# Designing a nanobody against a Hyphomicrobiales RNA-binding protein

The nanobody covers a surface of its target, an RNA-binding protein from Hyphomicrobiales, made of an aspartate-bearing loop, a short helix and the N-terminal tail. Acidic side chains lie here beside exposed leucines. All structures and outcomes below are unverified predictions from a structural model, not measurements.

Target sequence: MAAGEQRIDKWLFFARVVKSRSLAQKLAVSGAVRVNREKISHAARLVRPGDVLTISIHDRIRILKILDSGDRRGPAPEAALLFQDLTSARADAKPAVSQDEG

Starting nanobody: EVQLVESGGGVVQPGGSLRLSCAASGFISDVRMMYWYRQAAGIERELIAAISHIDIASYVDSVKGRFTISRDNSENTMYLQMNSLRAEDTGLYYCARRYYVRLPSGGYENYRSWGQGTLVTVSS

This is the structural model for those sequences.
């Protein structure tokens, strides 16, 4: 058991991927989520920093790399720090796309 | 018990630069997220930048392109490089950190600690 592990239903809710914990649970059990390309079916599945999620929601695919677990559902800027969104930049990304270094 | 100390604040002219530091006292085994907030007079404290334990940074729009958050794991220190400063950047700047503490019963708890702030004044 490693630090930073978190149930995917909590993570999805804290990261503001879905509006409620109950929707997070429904999404996770529906087969709409993959963790490192493996389709999952349990809302209690543990995820950790470095995992890559593929989430099918509203006929769209989101690809999110987990950066950290959450401790609450905070404001959107805080929640955005729990992941790196790879959806549009995945194929040609350089590290600079996700790091705002001067 | 973690204590955070900000430093590097001061008075600077518009267009100038400052570098803030946030040093953590003591040993912390599992630091996750680190943040910079600022508070202008009469306004609620606002998040301005954050950095993950793998050095992925995020910023609010008002500072994007001008501020750079970074960390030095060997010194247990976080920085905020502030360039092209404007009068509206004046305020008290706080750092904050999230970290995990292993529970005797198993599992982990998230904790968040705050510094006391360092004052930045941008005036001609």
């Amino acid at each position: 058991m490693a630090a930073g592990e978190q149930r995917i239903d909590k993570w999805l809710f804290f990261a503001r991927v879905v509006k409620s914990r109950s929707l997070a649970q429904k999404l996770a059990v529906s087969g709409a989520v993959r963790v490192n390309r493996e389709k999952i079916s349990h809302a209690a599945r543990l995820v950790r920093p470095g995992d890559v999620l593929t989430i099918s929601i509203h006929d769209r695919i989101r690809i999110l790399k987990i950066l950290d677990s959450g401790d609450r559902r905070g404001p959107a800027p805080e929640a955005a720090l729990l992941f790196q969104d790879l959806t549009s930049a995945r194929a040609d990304a350089k590290p600079a796309v996700s790091q705002d270094e001067g | 018990e973690v204590q955070l100390v900000e430093s590097g604040g001061g008075v600077v002219q518009p267009g100038g630069s400052l570098r803030l530091s946030c040093a953590a006292s003591g040993f912390i085994s599992d630091v996750r997220m680190m943040y910079w907030y600022r508070q202008a007079a009469g306004i609620e404290r606002e998040l301005i930048a954050a950095i993950s334990h793998i050095d992925i940074a995020s910023y609010v729009d008002s500072v994007k392109g001008r501020f750079t958050i970074s960390r030095d794991n060997s010194e247990n220190t976080m920085y905020l490089q502030m360039n092209s400063l404007r009068a509206e950047d004046t305020g008290l700047y706080y750092c904050a950190r999230r970290y995990y503490v292993r529970l005797p019963s198993g599992g982990y708890e998230n904790y968040r600690s705050w510094g006391q702030g360092t004052l930045v004044t941008v005036s001609s």

Numbering is sequential along each chain and follows no antibody scheme.

At the start, binder R32, R98 and R112 form salt bridges with the target's acidic patch of D68, D71 and E78. Binder M33, A50 and S58 meet target L81, while binder I54 and I56 rest on target L67. Each candidate makes replacements in the running best, initially this nanobody, and is compared with it.

## 1. R to I at position 112

Weaker binding is computed for R to I at position 112. This CDR3 arginine pairs with target D71 and E78, although it also lies near the target's positive R72. With isoleucine, the model finds no reliable pose. Losing the salt bridges probably outweighs any relief from repulsion, and R112 stays.

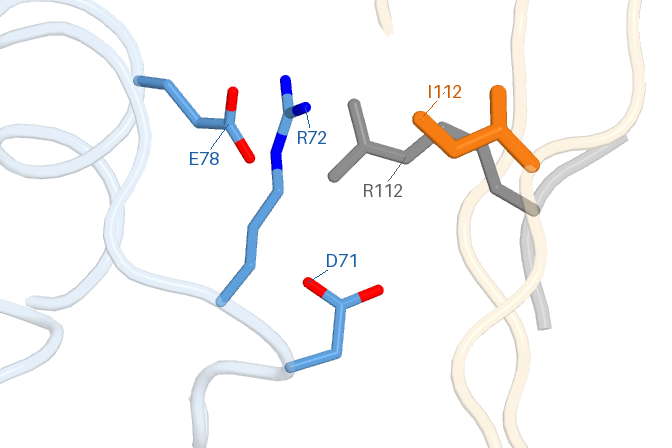
R to I at position 112, laid onto the earlier pose, with the old side chain gray, the new one orange and target D71, R72 and E78 blue. These views use one predicted model apiece and draw its polar contacts as dashes; the discussion ignores those that don't recur across predictions.

## 2. R to P at position 112

For this binder, R to P at position 112 is predicted to hinder binding. Proline cannot pair with target D71 or E78 either, and the binder's placement is again uncertain. Proline also restricts the backbone, but the missing charge is the simplest explanation covering both replacements.

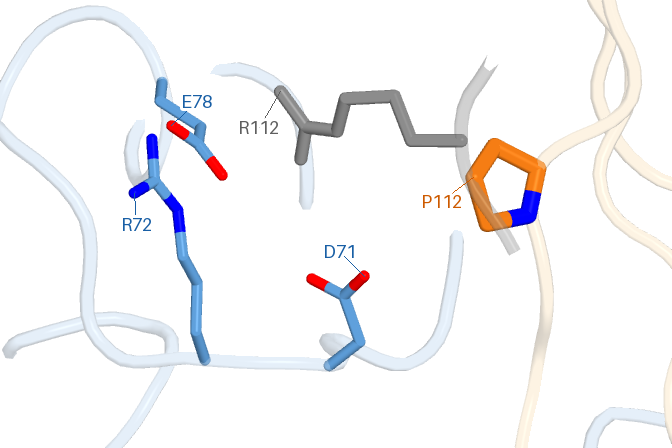
R to P at position 112, with target D71, R72 and E78.

## 3. M to Y at position 33

The model flags M to Y at position 33 as a possible affinity loss. The CDR1 methionine lies against target D68 and L81, whereas the tyrosine variant has no dependable pose. A rigid ring may be too bulky for this space.

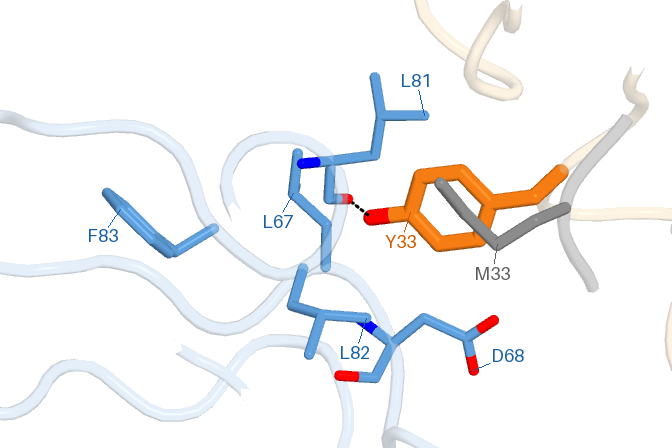
M to Y at position 33, with target L67, D68, L81, L82 and F83.

## 4. D to L at position 55

With D to L at position 55, modelled binding rises. Neither side chain at this CDR2 position keeps a steady contact with the target, but neighbouring binder I56 gains one with target Q84. The benefit seems indirect, perhaps from an adjusted loop or less negative charge near an acidic surface. L55 is carried forward.

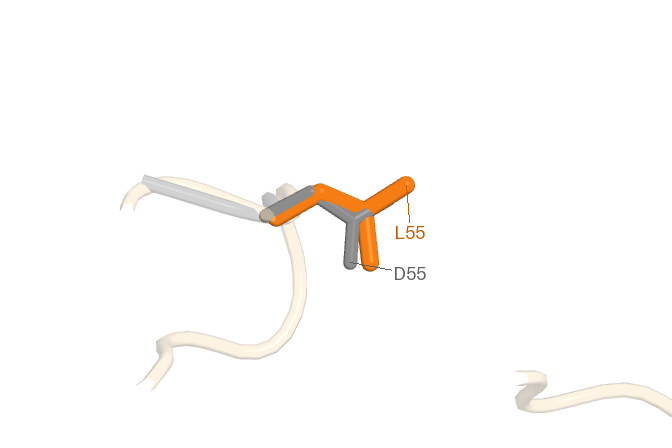
D to L at position 55, with the old binder laid onto the new pose and no target residue close enough to draw.

## 5. R to Y at position 32 and R to S at position 112

The candidate with R to Y at position 32 and R to S at position 112 is expected to bind far less avidly than the running best. Binder R32, in CDR1, touches target P49 and D68, while binder R112 pairs with target D71 and E78. Without them, the complex cannot be placed reliably. Lost charge complementarity is plausible, though this candidate cannot apportion the damage.

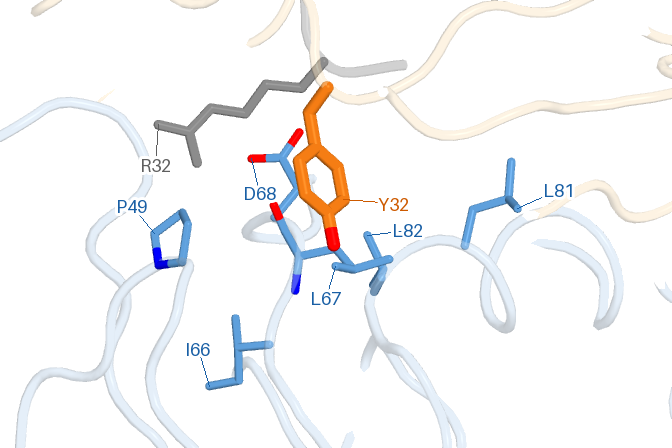
R to Y at position 32, laid onto the earlier pose, with target P49, I66, L67, D68, L81 and L82.

## 6. I to V at position 54

Essentially unaltered binding is computed for I to V at position 54. Both CDR2 side chains rest on target L67, so the extra methyl group appears dispensable. Elsewhere, binder R98 gains contact with target D71, and binder Y100 loses contact with target A3. I54 stays.

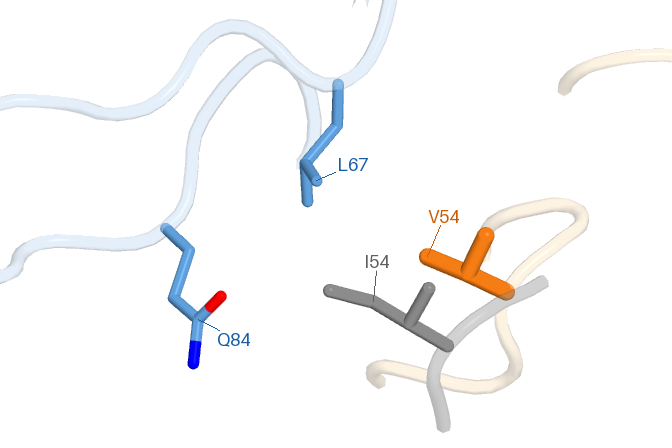
I to V at position 54, with target L67 and Q84.

## 7. I to Y at position 51

In this nanobody, I to Y at position 51 is predicted to hinder binding. The CDR2 isoleucine only grazes target L81, and the variant gives no trustworthy pose, so contacts explain little. This position usually faces a nanobody's core, where tyrosine might disturb the loop's support.

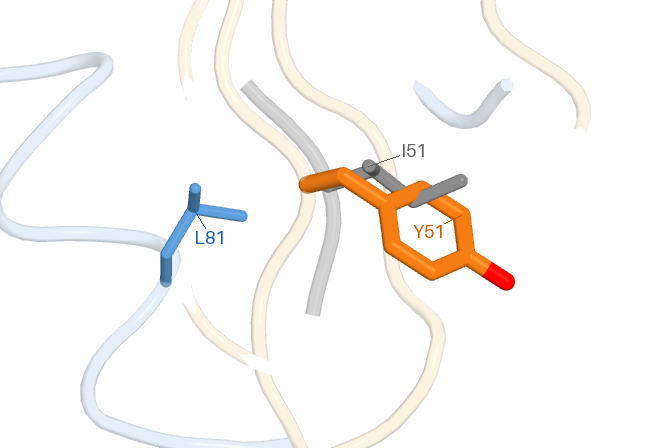
I to Y at position 51, laid onto the earlier pose, with target L81.

## 8. A to R at position 57

The model marks A to R at position 57 as possibly having no effect on affinity. The CDR2 alanine brushes target L81 and D100, and arginine finds no lasting partner. Extra positive charge apparently offers little here, and A57 stays.

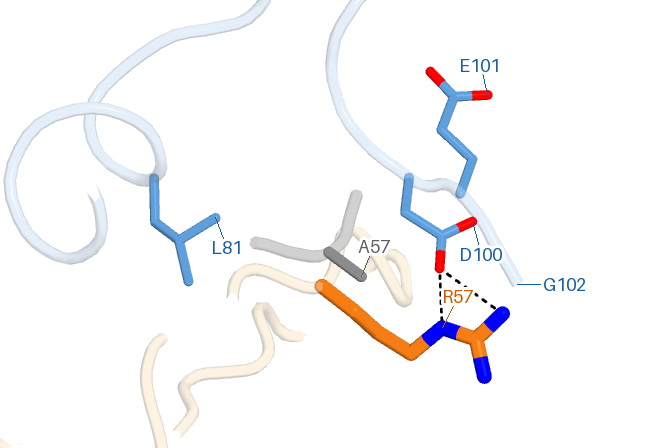
A to R at position 57, with target L81, D100, E101 and G102.

## 9. A to L at position 50

With A to L at position 50, modelled binding drops sharply. This CDR2 alanine sits directly against target L81, and leucine leaves the binding arrangement unresolved. Although leucine suits a hydrophobic partner chemically, it probably needs more room than the target helix allows.

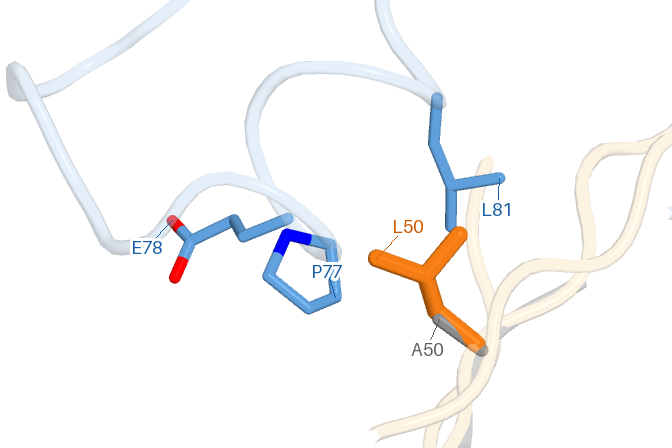
A to L at position 50, laid onto the earlier pose, with target P77, E78 and L81.

## 10. A to L at position 57

The candidate with A to L at position 57 is expected to bind much as the running best does. Alanine's faint contacts with target L81 and D100 give way to no steady contact, although binder R98 gains one with target D71. Since arginine is also tolerated, position 57 probably lies at the interface's edge. Alanine is retained.

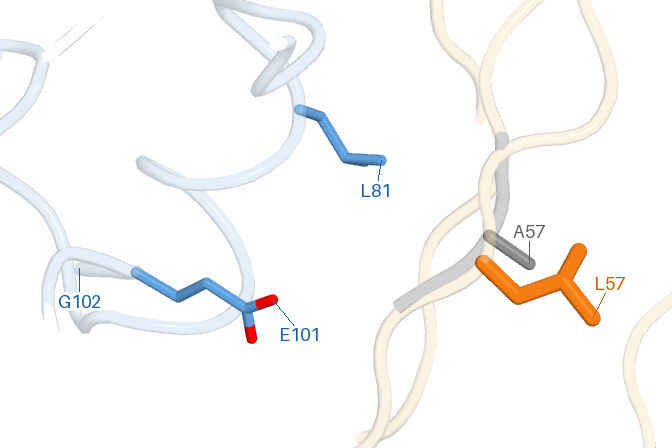
A to L at position 57, with target L81, E101 and G102.

## 11. R to Y at position 32

Weaker binding is computed for R to Y at position 32 alone. Arginine contacts target P49 and D68, while tyrosine yields no convincing pose, suggesting that positive charge beside that aspartate matters. The loss is smaller than in candidate 5, which implies that serine at position 112 adds to the harm there.

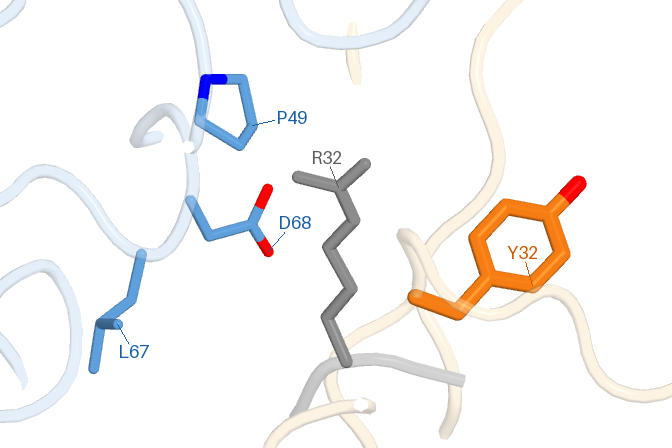
R to Y at position 32, with target P49, L67 and D68.

## 12. I to V at positions 51 and 54

For this binder, I to V at both positions 51 and 54 is predicted to be about neutral. Binder V51 still skims target L81, but binder V54 has no steady hold on target L67. Binder L47 and R98 gain contacts with target P75 and D71 respectively, while binder A50 and I56 lose theirs with target L81 and Q84. These shifts may cancel, and the pair is not adopted.

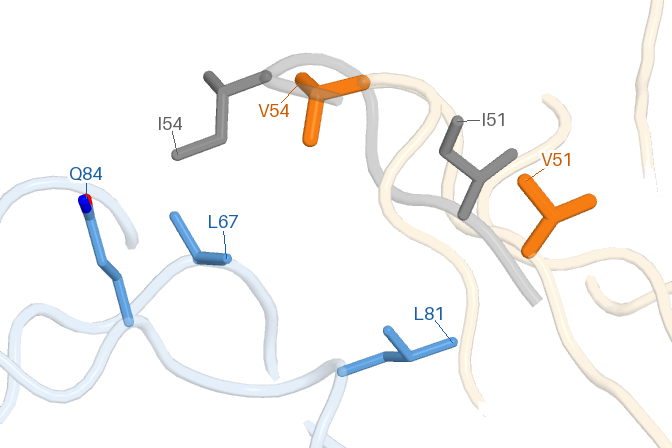
I to V at positions 51 and 54, with target L67, L81 and Q84.

## 13. Y to F at position 59

The model flags Y to F at position 59 as possibly leaving affinity unchanged. This CDR2 tyrosine lightly touches target P77 and D100, and phenylalanine just reaches target L81. The hydroxyl seems to contribute little, and Y59 stays.

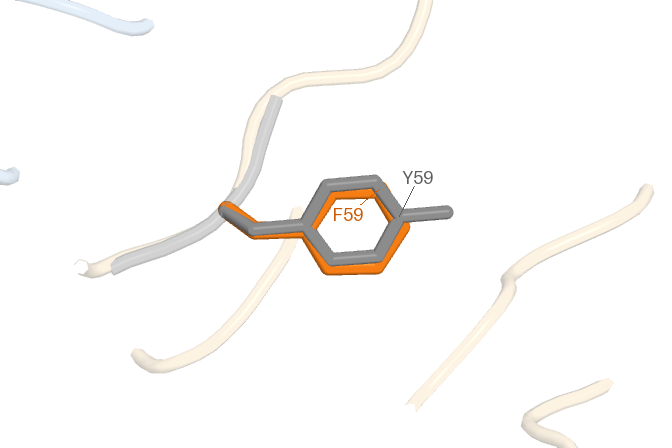
Y to F at position 59, with the old binder laid onto the new pose and no target residue close enough to draw.

## 14. M to G at position 33 and I to V at position 51

With M to G at position 33 and I to V at position 51, modelled binding rises greatly. Where methionine presses on target D68 and L81, glycine scarcely reaches L81, and position 51 remains marginal. Binder L47, A50 and S52 gain contacts with target P75, P77 and L81 respectively. Binder R98 loses its salt bridge to target D71, and binder I56 and Y100 lose contact with target Q84 and G4.

Less bulk may let the target helix settle closer, consistent with tyrosine's poor showing at both positions. Valine at 51 is part of a neutral pair in candidate 12, but neither replacement is tested alone, so the credit belongs to the combination. Both are carried forward.

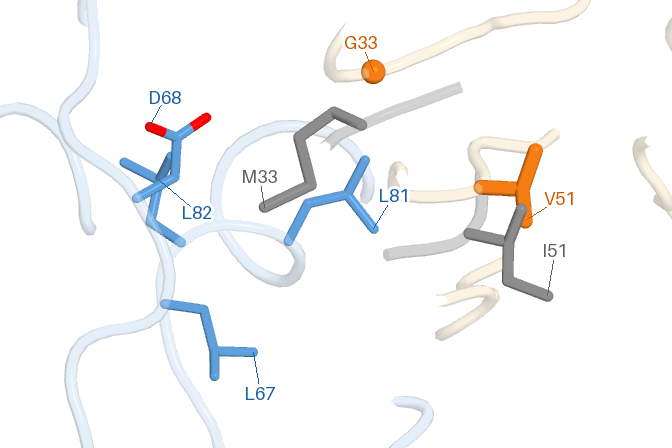
M to G at position 33 and I to V at position 51, with target L67, D68, L81 and L82.

## 15. N to S at position 110

The candidate with N to S at position 110 is expected to bind more avidly than the running best. The CDR3 asparagine lies against target D71, which serine hardly touches. Binder R98 regains its salt bridge to that aspartate, suggesting that the shorter side chain makes room. Binder Y35 and I56 also gain contacts with target L81 and Q84, and binder R112 stops pressing on target R72. S110 is carried forward.

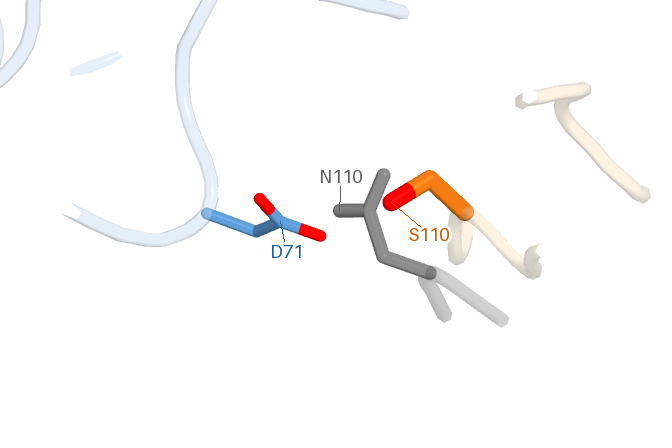
N to S at position 110, with target D71.

## 16. R to Y at position 32

For the updated binder, R to Y at position 32 is predicted to hinder binding severely. Tyrosine still touches target D68 but loses arginine's salt bridge, so contact alone seems a poor substitute for charge pairing. Binder A50 and S52 also lose contact with target P77 and L81, although binder Y100 regains target G4. R32 stays.

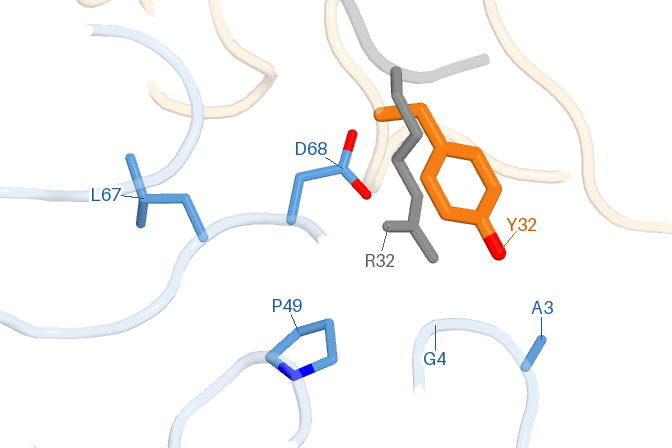
R to Y at position 32, with target A3, G4, P49, L67 and D68.

## What this target wants from a binder

The overall best is candidate 15, predicted to bind far better than the start, with a confidently modelled interface. It carries M to G at position 33, I to V at position 51, D to L at position 55 and N to S at position 110.

Final nanobody: EVQLVESGGGVVQPGGSLRLSCAASGFISDVRGMYWYRQAAGIERELIAAVSHILIASYVDSVKGRFTISRDNSENTMYLQMNSLRAEDTGLYYCARRYYVRLPSGGYESYRSWGQGTLVTVSS

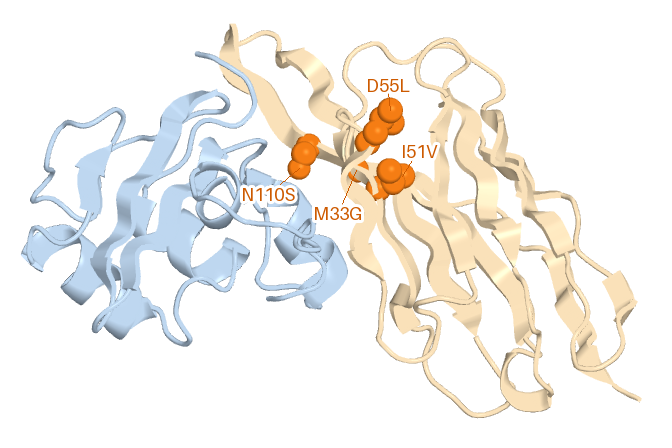
The whole final complex, with the target pale blue, the binder pale orange and side chains that differ from the start as orange spheres.

The predictions favor arginines facing the target's acids: binder R32 at target D68, binder R98 at target D68 and D71, and binder R112 at target D71 and E78. Binder Y100 adds hydrogen bonds to target D68 and S69, and binder Y108 covers target A2 and A3. Binder positions 98, 100 and 108 are never varied, so their roles rest on contacts alone.

Around target P77 and L81, the predictions favor a close fit, with small binder residues at 33 and 50 and contacts from binder Y35, L47, S52, S58 and V60. Binder H53 and I54 cover target L67, and binder I56 meets target Q84. Glycine at 33 together with valine at 51 is favored, as are leucine at 55 and serine at 110, although these make little direct contact.

The replacements tried at binder positions 54, 57 and 59 change predicted binding little. What the predictions warn against is removing the positive charge at 32 or 112, or adding bulk at 33, 50 or 51.